Interviewer: A phenylalanine stands out on one of the target's helices. What surrounds it, and what are we starting with?

Designer: It lies between a row of leucines and a polar patch with a tyrosine and aspartates. The target is a Bacillus tetratricopeptide repeat protein, possibly just one domain, and the binder is a nanobody. All structures and binding outcomes here are computed, not measured.

Interviewer: The target sequence is MKDEYMTPITYYIRAERQFPGISVSIEKAEFQFKMAEVYYHMKMTIVSMYFAERAYNIYKKYELYSVRLIQCHFVIAGNYDDLENHEKALPHLNQALRGA

The starting nanobody is EVQLQASGGGFVQPGGSLRLSCAASGAISSESVMGWFRQAPGKEREFVSAIRSGRGVTHYYADSVKGRFTISRDNSKNTVYLQMNSLRAEDTATYYCAWLNSGEGFNLRRYWGQGTQVTVSS

Numbering runs sequentially along each chain, without an antibody scheme, so that target phenylalanine is Phe74. Substitutions are always in the binder. What does p.Arg109Ile do in CDR3?

Designer: The modelled interaction stays about the same. Neither side chain keeps a steady contact with the target, so the starting design remains the current lead.

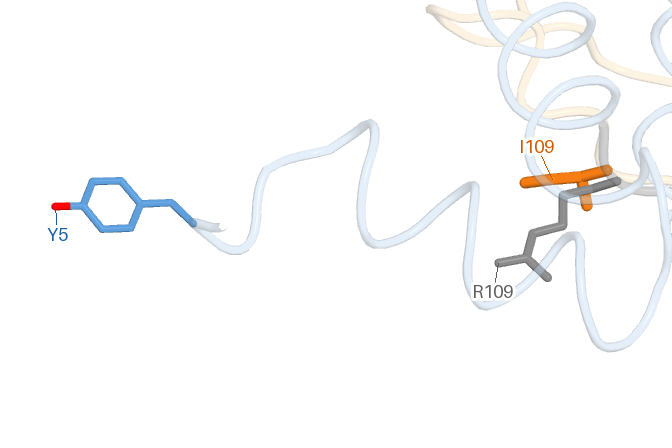
The p.Arg109Ile substitution near target Tyr5, with the old side chain gray, the new one orange and target residues blue. Dashes in these pictures mark polar contacts in a single prediction; a bond that most other predictions lack is treated as absent in the text.

Interviewer: And next door, p.Arg110Thr?

Designer: That brings a predicted gain and becomes the current lead. Arginine lies against target Leu97, Arg98 and Gly99. Threonine still touches Leu97 and hydrogen-bonds to its backbone, while binder Trp112 reaches target Arg98. A short hydroxyl side chain probably suits this spot, and it removes a positive charge beside the target's arginine.

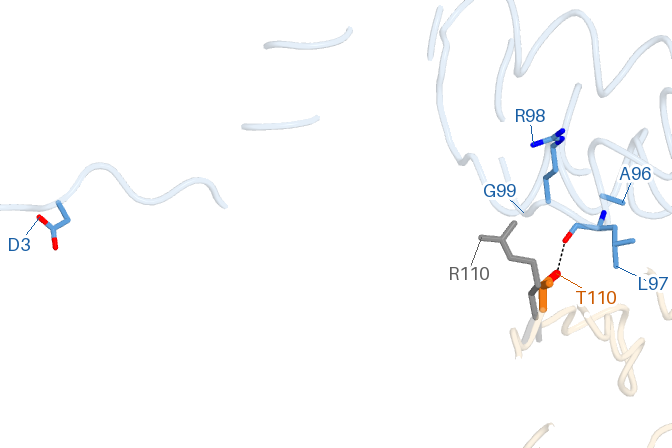
The p.Arg110Thr substitution with target Ala96, Leu97, Arg98 and Gly99.

Interviewer: What about p.Gly35Ser in CDR1, p.Arg55Gly in CDR2, and p.Leu100Asn and p.Phe106Tyr in CDR3?

Designer: That variant is far less likely to bind, by the model, and has no reliable placement. It gives up Arg55's salt bridge to target Asp82 and puts a polar amide where Leu100 meets target Phe74, Ala96 and Leu97. Either could hurt, as could the other substitutions.

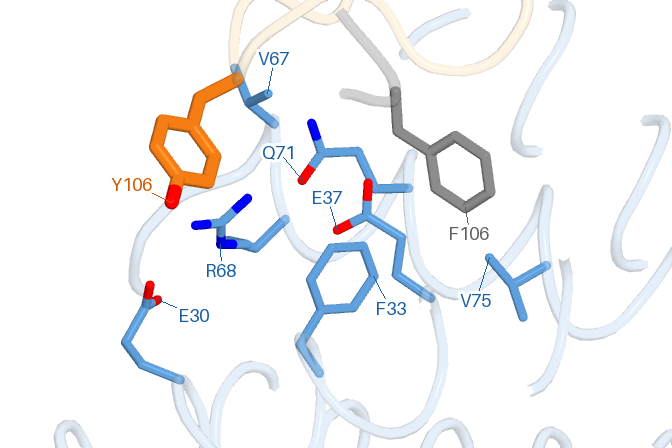
The p.Phe106Tyr substitution, overlaid on the earlier pose, with target Phe33, Glu37, Gln71 and Val75.

Interviewer: How does p.Gly105Arg fare in CDR3?

Designer: There is no appreciable predicted change, and the current lead stands. Like glycine, arginine only grazes target Glu37 and Gln71. Having an opposite charge nearby does not guarantee a salt bridge.

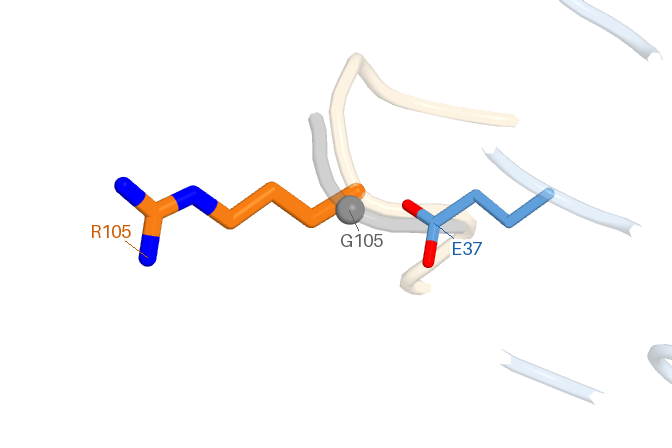
The p.Gly105Arg substitution beside target Glu37.

Interviewer: Suppose we combine p.Val33Pro in CDR1, p.Arg52Thr in CDR2, p.Leu100Tyr and p.Phe106Leu.

Designer: The predicted loss is large, leaving no dependable pose. In the current lead, binder Val33 rests on target Leu93 and Leu97, and Arg52 hydrogen-bonds to target Tyr40. Proline might distort CDR1, or tyrosine might crowd position 100, but this step cannot separate the causes.

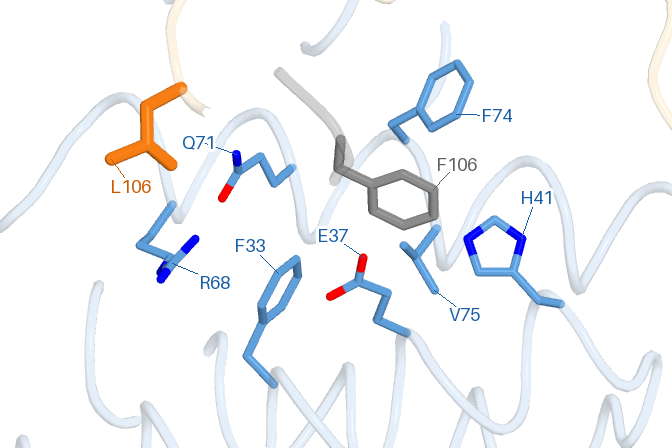
The p.Phe106Leu substitution, overlaid on the earlier pose, with target Phe33, Glu37, Phe74 and Val75.

Interviewer: And p.Phe106Leu with p.Met34Gly in CDR1?

Designer: The modelled interaction gets stronger, and both go into the current lead. Leu106 keeps phenylalanine's contacts with target Phe33, Glu37 and Tyr40, plus the backbone hydrogen bond to Gln71. It leaves His41 and Val75 and meets Phe74. The smaller hydrophobe may fit better, but position 34 could contribute indirectly, despite having no steady target contact.

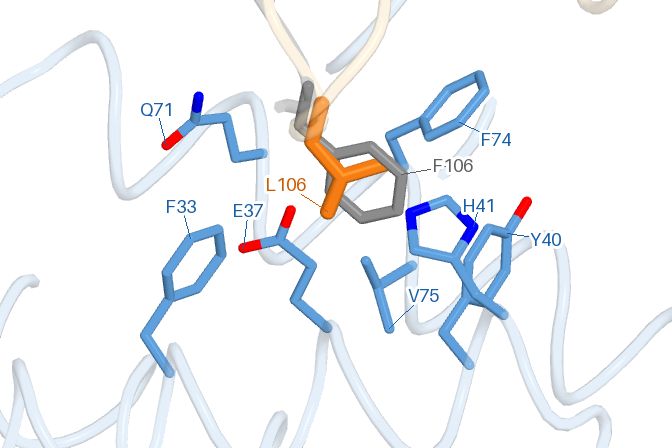
The p.Phe106Leu substitution among target Phe33, Glu37, Tyr40, Gln71 and Phe74.

Interviewer: What happens with p.Glu31Trp in CDR1, p.Arg52Glu, p.Arg55Leu and p.Leu108Asn in CDR3?

Designer: The modelled interaction gets much weaker, with no convincing complex. The replaced Glu31, Arg52 and Arg55 all hydrogen-bond to target Tyr40, and Leu108 covers target Ile70, Gln71 and Phe74. Disturbing polar and hydrophobic contacts together is plausibly too much.

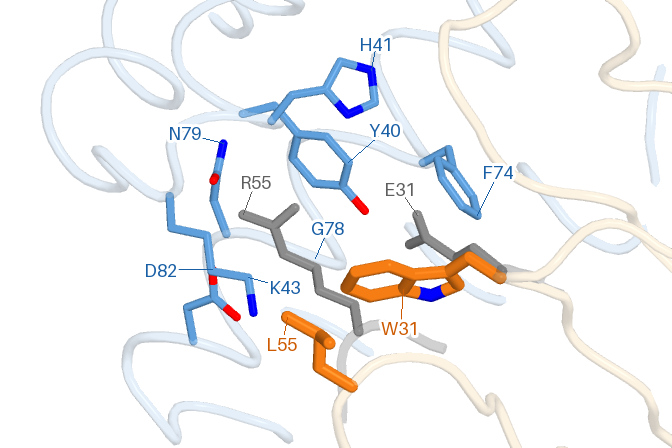
The p.Arg55Leu and p.Glu31Trp substitutions, overlaid on the earlier pose, with target Tyr40, Lys43, Phe74 and Asp82.

Interviewer: Take p.Ser32Asn in CDR1, p.Arg52Leu and p.Thr58Gly in CDR2, and p.Ser102Ala in CDR3.

Designer: This design is more likely to bind, by the model, so the current lead takes them all. Position 52 trades target Tyr40 and Phe74 for packing against Asp81 and Leu93. Thr58's side-chain contacts with target Asp81 and His86 give way to backbone hydrogen bonds from binder Gly58 and Val57 to Asp81. Binder Arg55 also bonds to target Gly78's backbone, and framework Phe47 reaches target Leu97. Ala102 stays on target Phe74, and position 32 remains without steady contact. Smaller side chains may let CDR2 settle closer, though no single substitution can take the credit.

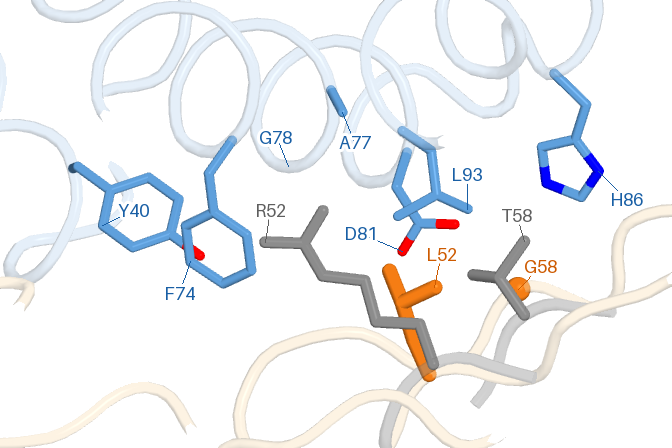
The p.Arg52Leu and p.Thr58Gly substitutions with target Tyr40, Phe74, Asp81, His86 and Leu93.

Interviewer: What if we revert with p.Leu106Phe and p.Thr110Arg?

Designer: A predicted loss follows. Phenylalanine picks up target Tyr40 and Val75, but arginine lacks threonine's hydrogen bond to the target Leu97 backbone. That agrees with the earlier result at 110, although both reversions may contribute.

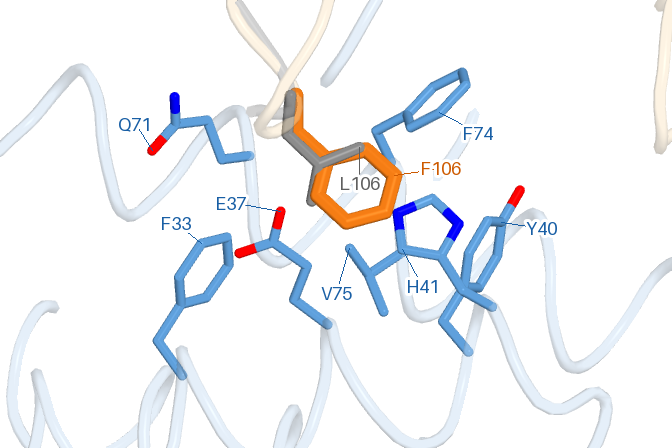
The p.Leu106Phe substitution with target Phe33, Tyr40, Phe74 and Val75.

Interviewer: How about p.Arg55Lys, p.Leu100Arg, p.Leu106Phe and p.Leu108Ile?

Designer: Binding becomes much less likely, by the model, and the binder finds no trustworthy position. Arg100 would put a charge against the nonpolar target Phe74, Ala96 and Leu97, which makes it my main suspect. Lysine may also fail to reproduce Arg55's hydrogen bonds.

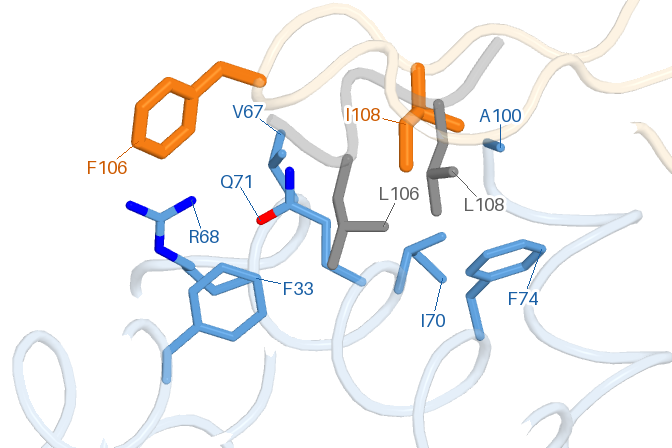
The p.Leu106Phe and p.Leu108Ile substitutions, overlaid on the earlier pose, with target Phe33, Ile70, Gln71 and Phe74.

Interviewer: What does p.Leu100Phe do alone?

Designer: It causes a large predicted loss. The ring keeps target Phe74 and Ala96 but swaps Leu97 and Ala100 for Ile70. Farther away, binder Arg55 and Val57 lose their hydrogen bonds to target Gly78 and Asp81. I infer that the extra bulk shifts the binder, so shape matters here as well as hydrophobicity.

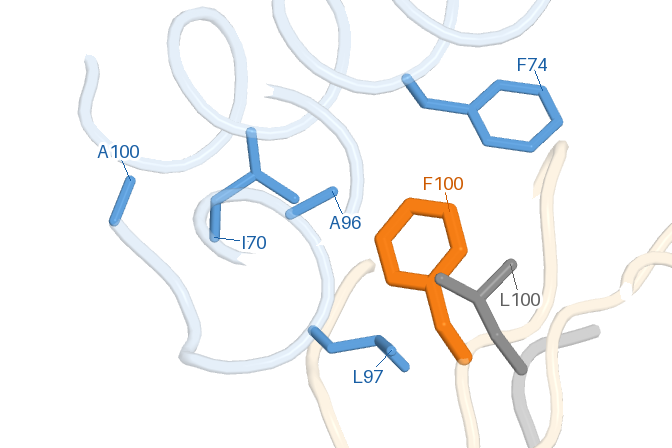
The p.Leu100Phe substitution among target Ile70, Phe74, Ala96, Leu97 and Ala100.

Interviewer: Consider p.Gly58Val, p.Leu106Phe, p.Arg109Ser and p.Thr110Asn.

Designer: The modelled interaction gets weaker. Val58 leans on target Asp81 and His86 in place of glycine's backbone hydrogen bond, and binder Leu52 loses target Asp81 and Leu93. Phe106 again reaches target Tyr40 and Val75, while Asn110 bonds to the target backbone at Ala96 and Leu97. Valine may prop CDR2 away, but its effect is not isolated.

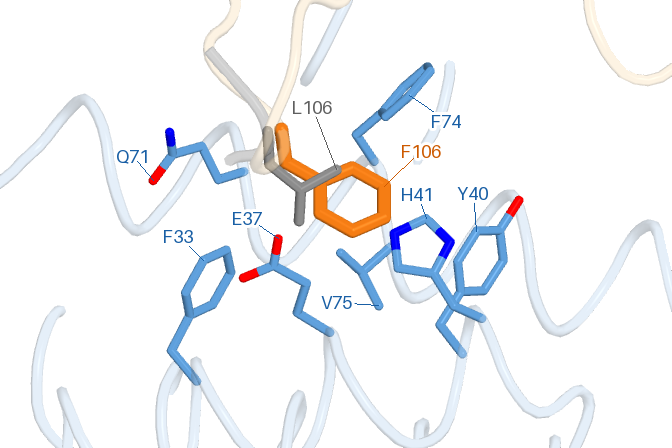
The p.Leu106Phe substitution with target Phe33, Glu37, Tyr40, Phe74 and Val75.

Interviewer: And p.Leu108Glu with p.Arg109Lys?

Designer: The pair is far less likely to bind, by the model. Glutamate hydrogen-bonds to target Gln71 but abandons leucine's packing on Ile70, Gln71 and Phe74, and binder Glu31 loses its bond to target Tyr40. Position 109 scarcely meets the target and tolerates isoleucine in an earlier step, so the charge at 108 is the likelier cause.

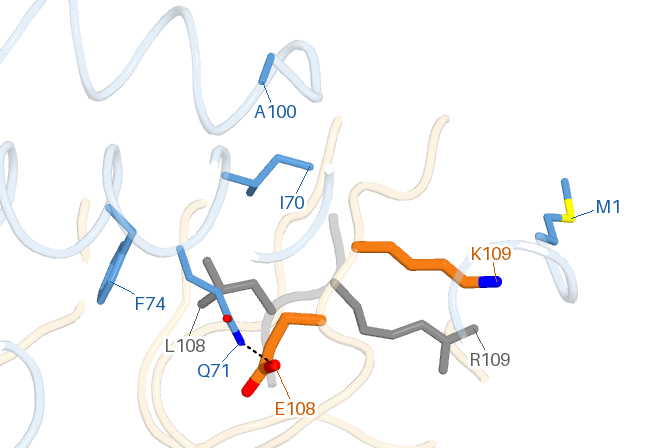
The p.Leu108Glu and p.Arg109Lys substitutions with target Ile70, Gln71, Phe74 and Ala100.

Interviewer: What comes of p.Leu108Met with p.Thr110Asn?

Designer: They give a predicted loss. Methionine preserves leucine's contacts, but asparagine only brushes the target, without threonine's bond to the Leu97 backbone. Since Asn110 does make that bond in another variant, its fit seems to depend on its surroundings. Methionine may share the blame.

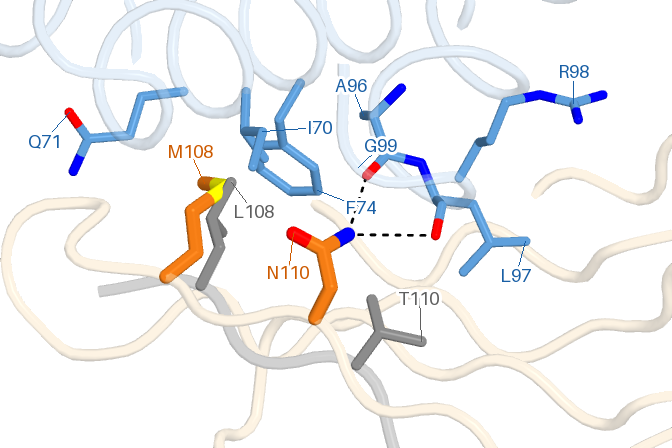
The p.Leu108Met and p.Thr110Asn substitutions with target Ile70, Phe74, Ala96 and Leu97.

Interviewer: How does p.Leu106Tyr behave by itself?

Designer: The modelled interaction gets far weaker. Tyrosine holds no steady contact, leaving leucine's place among target Phe33, Glu37, Gln71 and Phe74, and binder Leu100 comes off target Phe74 too. Phenylalanine can occupy this site, so the added hydroxyl is probably what fits badly.

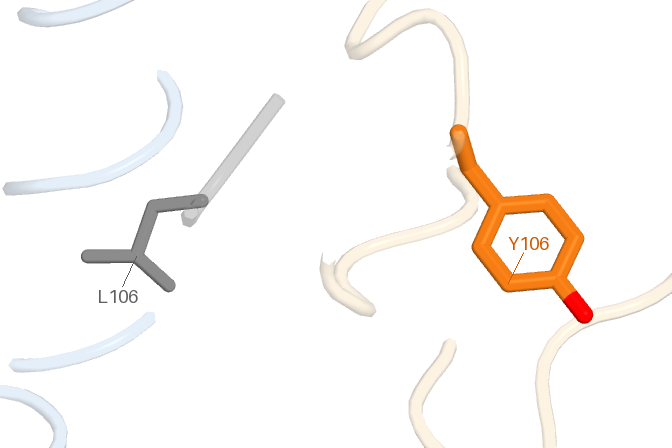
The p.Leu106Tyr substitution, with the old binder overlaid on the new pose and no target residue near enough to draw.

Interviewer: And p.Leu106Tyr together with p.Arg55Trp?

Designer: The predicted loss is again large. Tryptophan lies on target Tyr40, His41, Phe74 and Val75 but forfeits the salt bridge to Asp82. Tyr106 moves off to hydrogen-bond with target Glu30 and Arg68. Tyrosine alone already costs heavily, so we can say only that tryptophan does not rescue it.

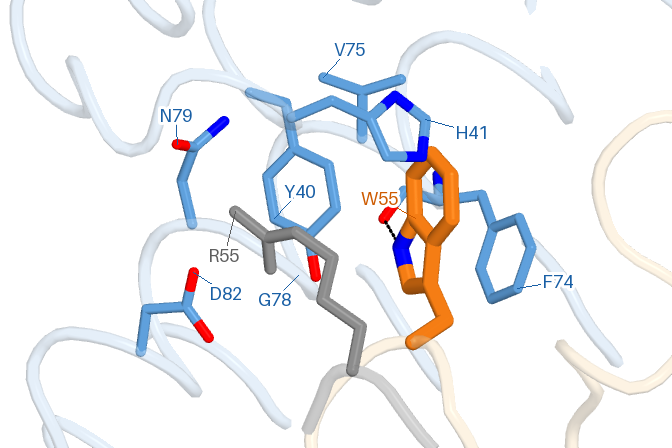
The p.Arg55Trp substitution with target Tyr40, His41, Phe74, Val75 and Asp82.

Interviewer: Which design comes out best overall?

Designer: The one carrying p.Ser32Asn, p.Met34Gly, p.Arg52Leu, p.Thr58Gly, p.Ser102Ala, p.Phe106Leu and p.Arg110Thr. Its modelled interaction is much stronger than the starting design's, and its interface is predicted with confidence.

Its sequence is EVQLQASGGGFVQPGGSLRLSCAASGAISSENVGGWFRQAPGKEREFVSAILSGRGVGHYYADSVKGRFTISRDNSKNTVYLQMNSLRAEDTATYYCAWLNAGEGLNLRTYWGQGTQVTVSS

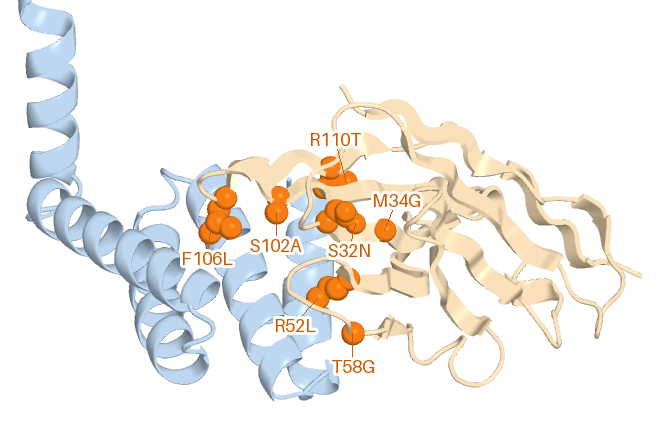
The whole final complex, with the target pale blue, the binder pale orange and side chains that differ from the start as orange spheres.

Interviewer: So what does this target want from a binder?

Designer: The predictions favor aliphatic side chains around target Phe74: leucines at binder positions 100, 106 and 108, with Ala102 alongside. Binder Val33, Phe37, Phe47, Leu52 and Tyr60 cover the target helix bearing Leu90, Leu93 and Leu97, and a short threonine at 110 bonds to its backbone.

On the polar side, the favored design has binder Glu31 bonding to target Tyr40, Arg55 pairing with target Asp82, and Tyr60 and the CDR2 backbone, with glycine at 58, holding target Asp81. Positions 55 and 58 change only alongside others, so those preferences are less certain.

The predictions argue most clearly against phenylalanine at 100, tyrosine at 106 and arginine at 110, and probably against polar or charged side chains at 100 and 108. The substitutions tried alone at 105 and 109, on the margin of the interface, make little predicted difference.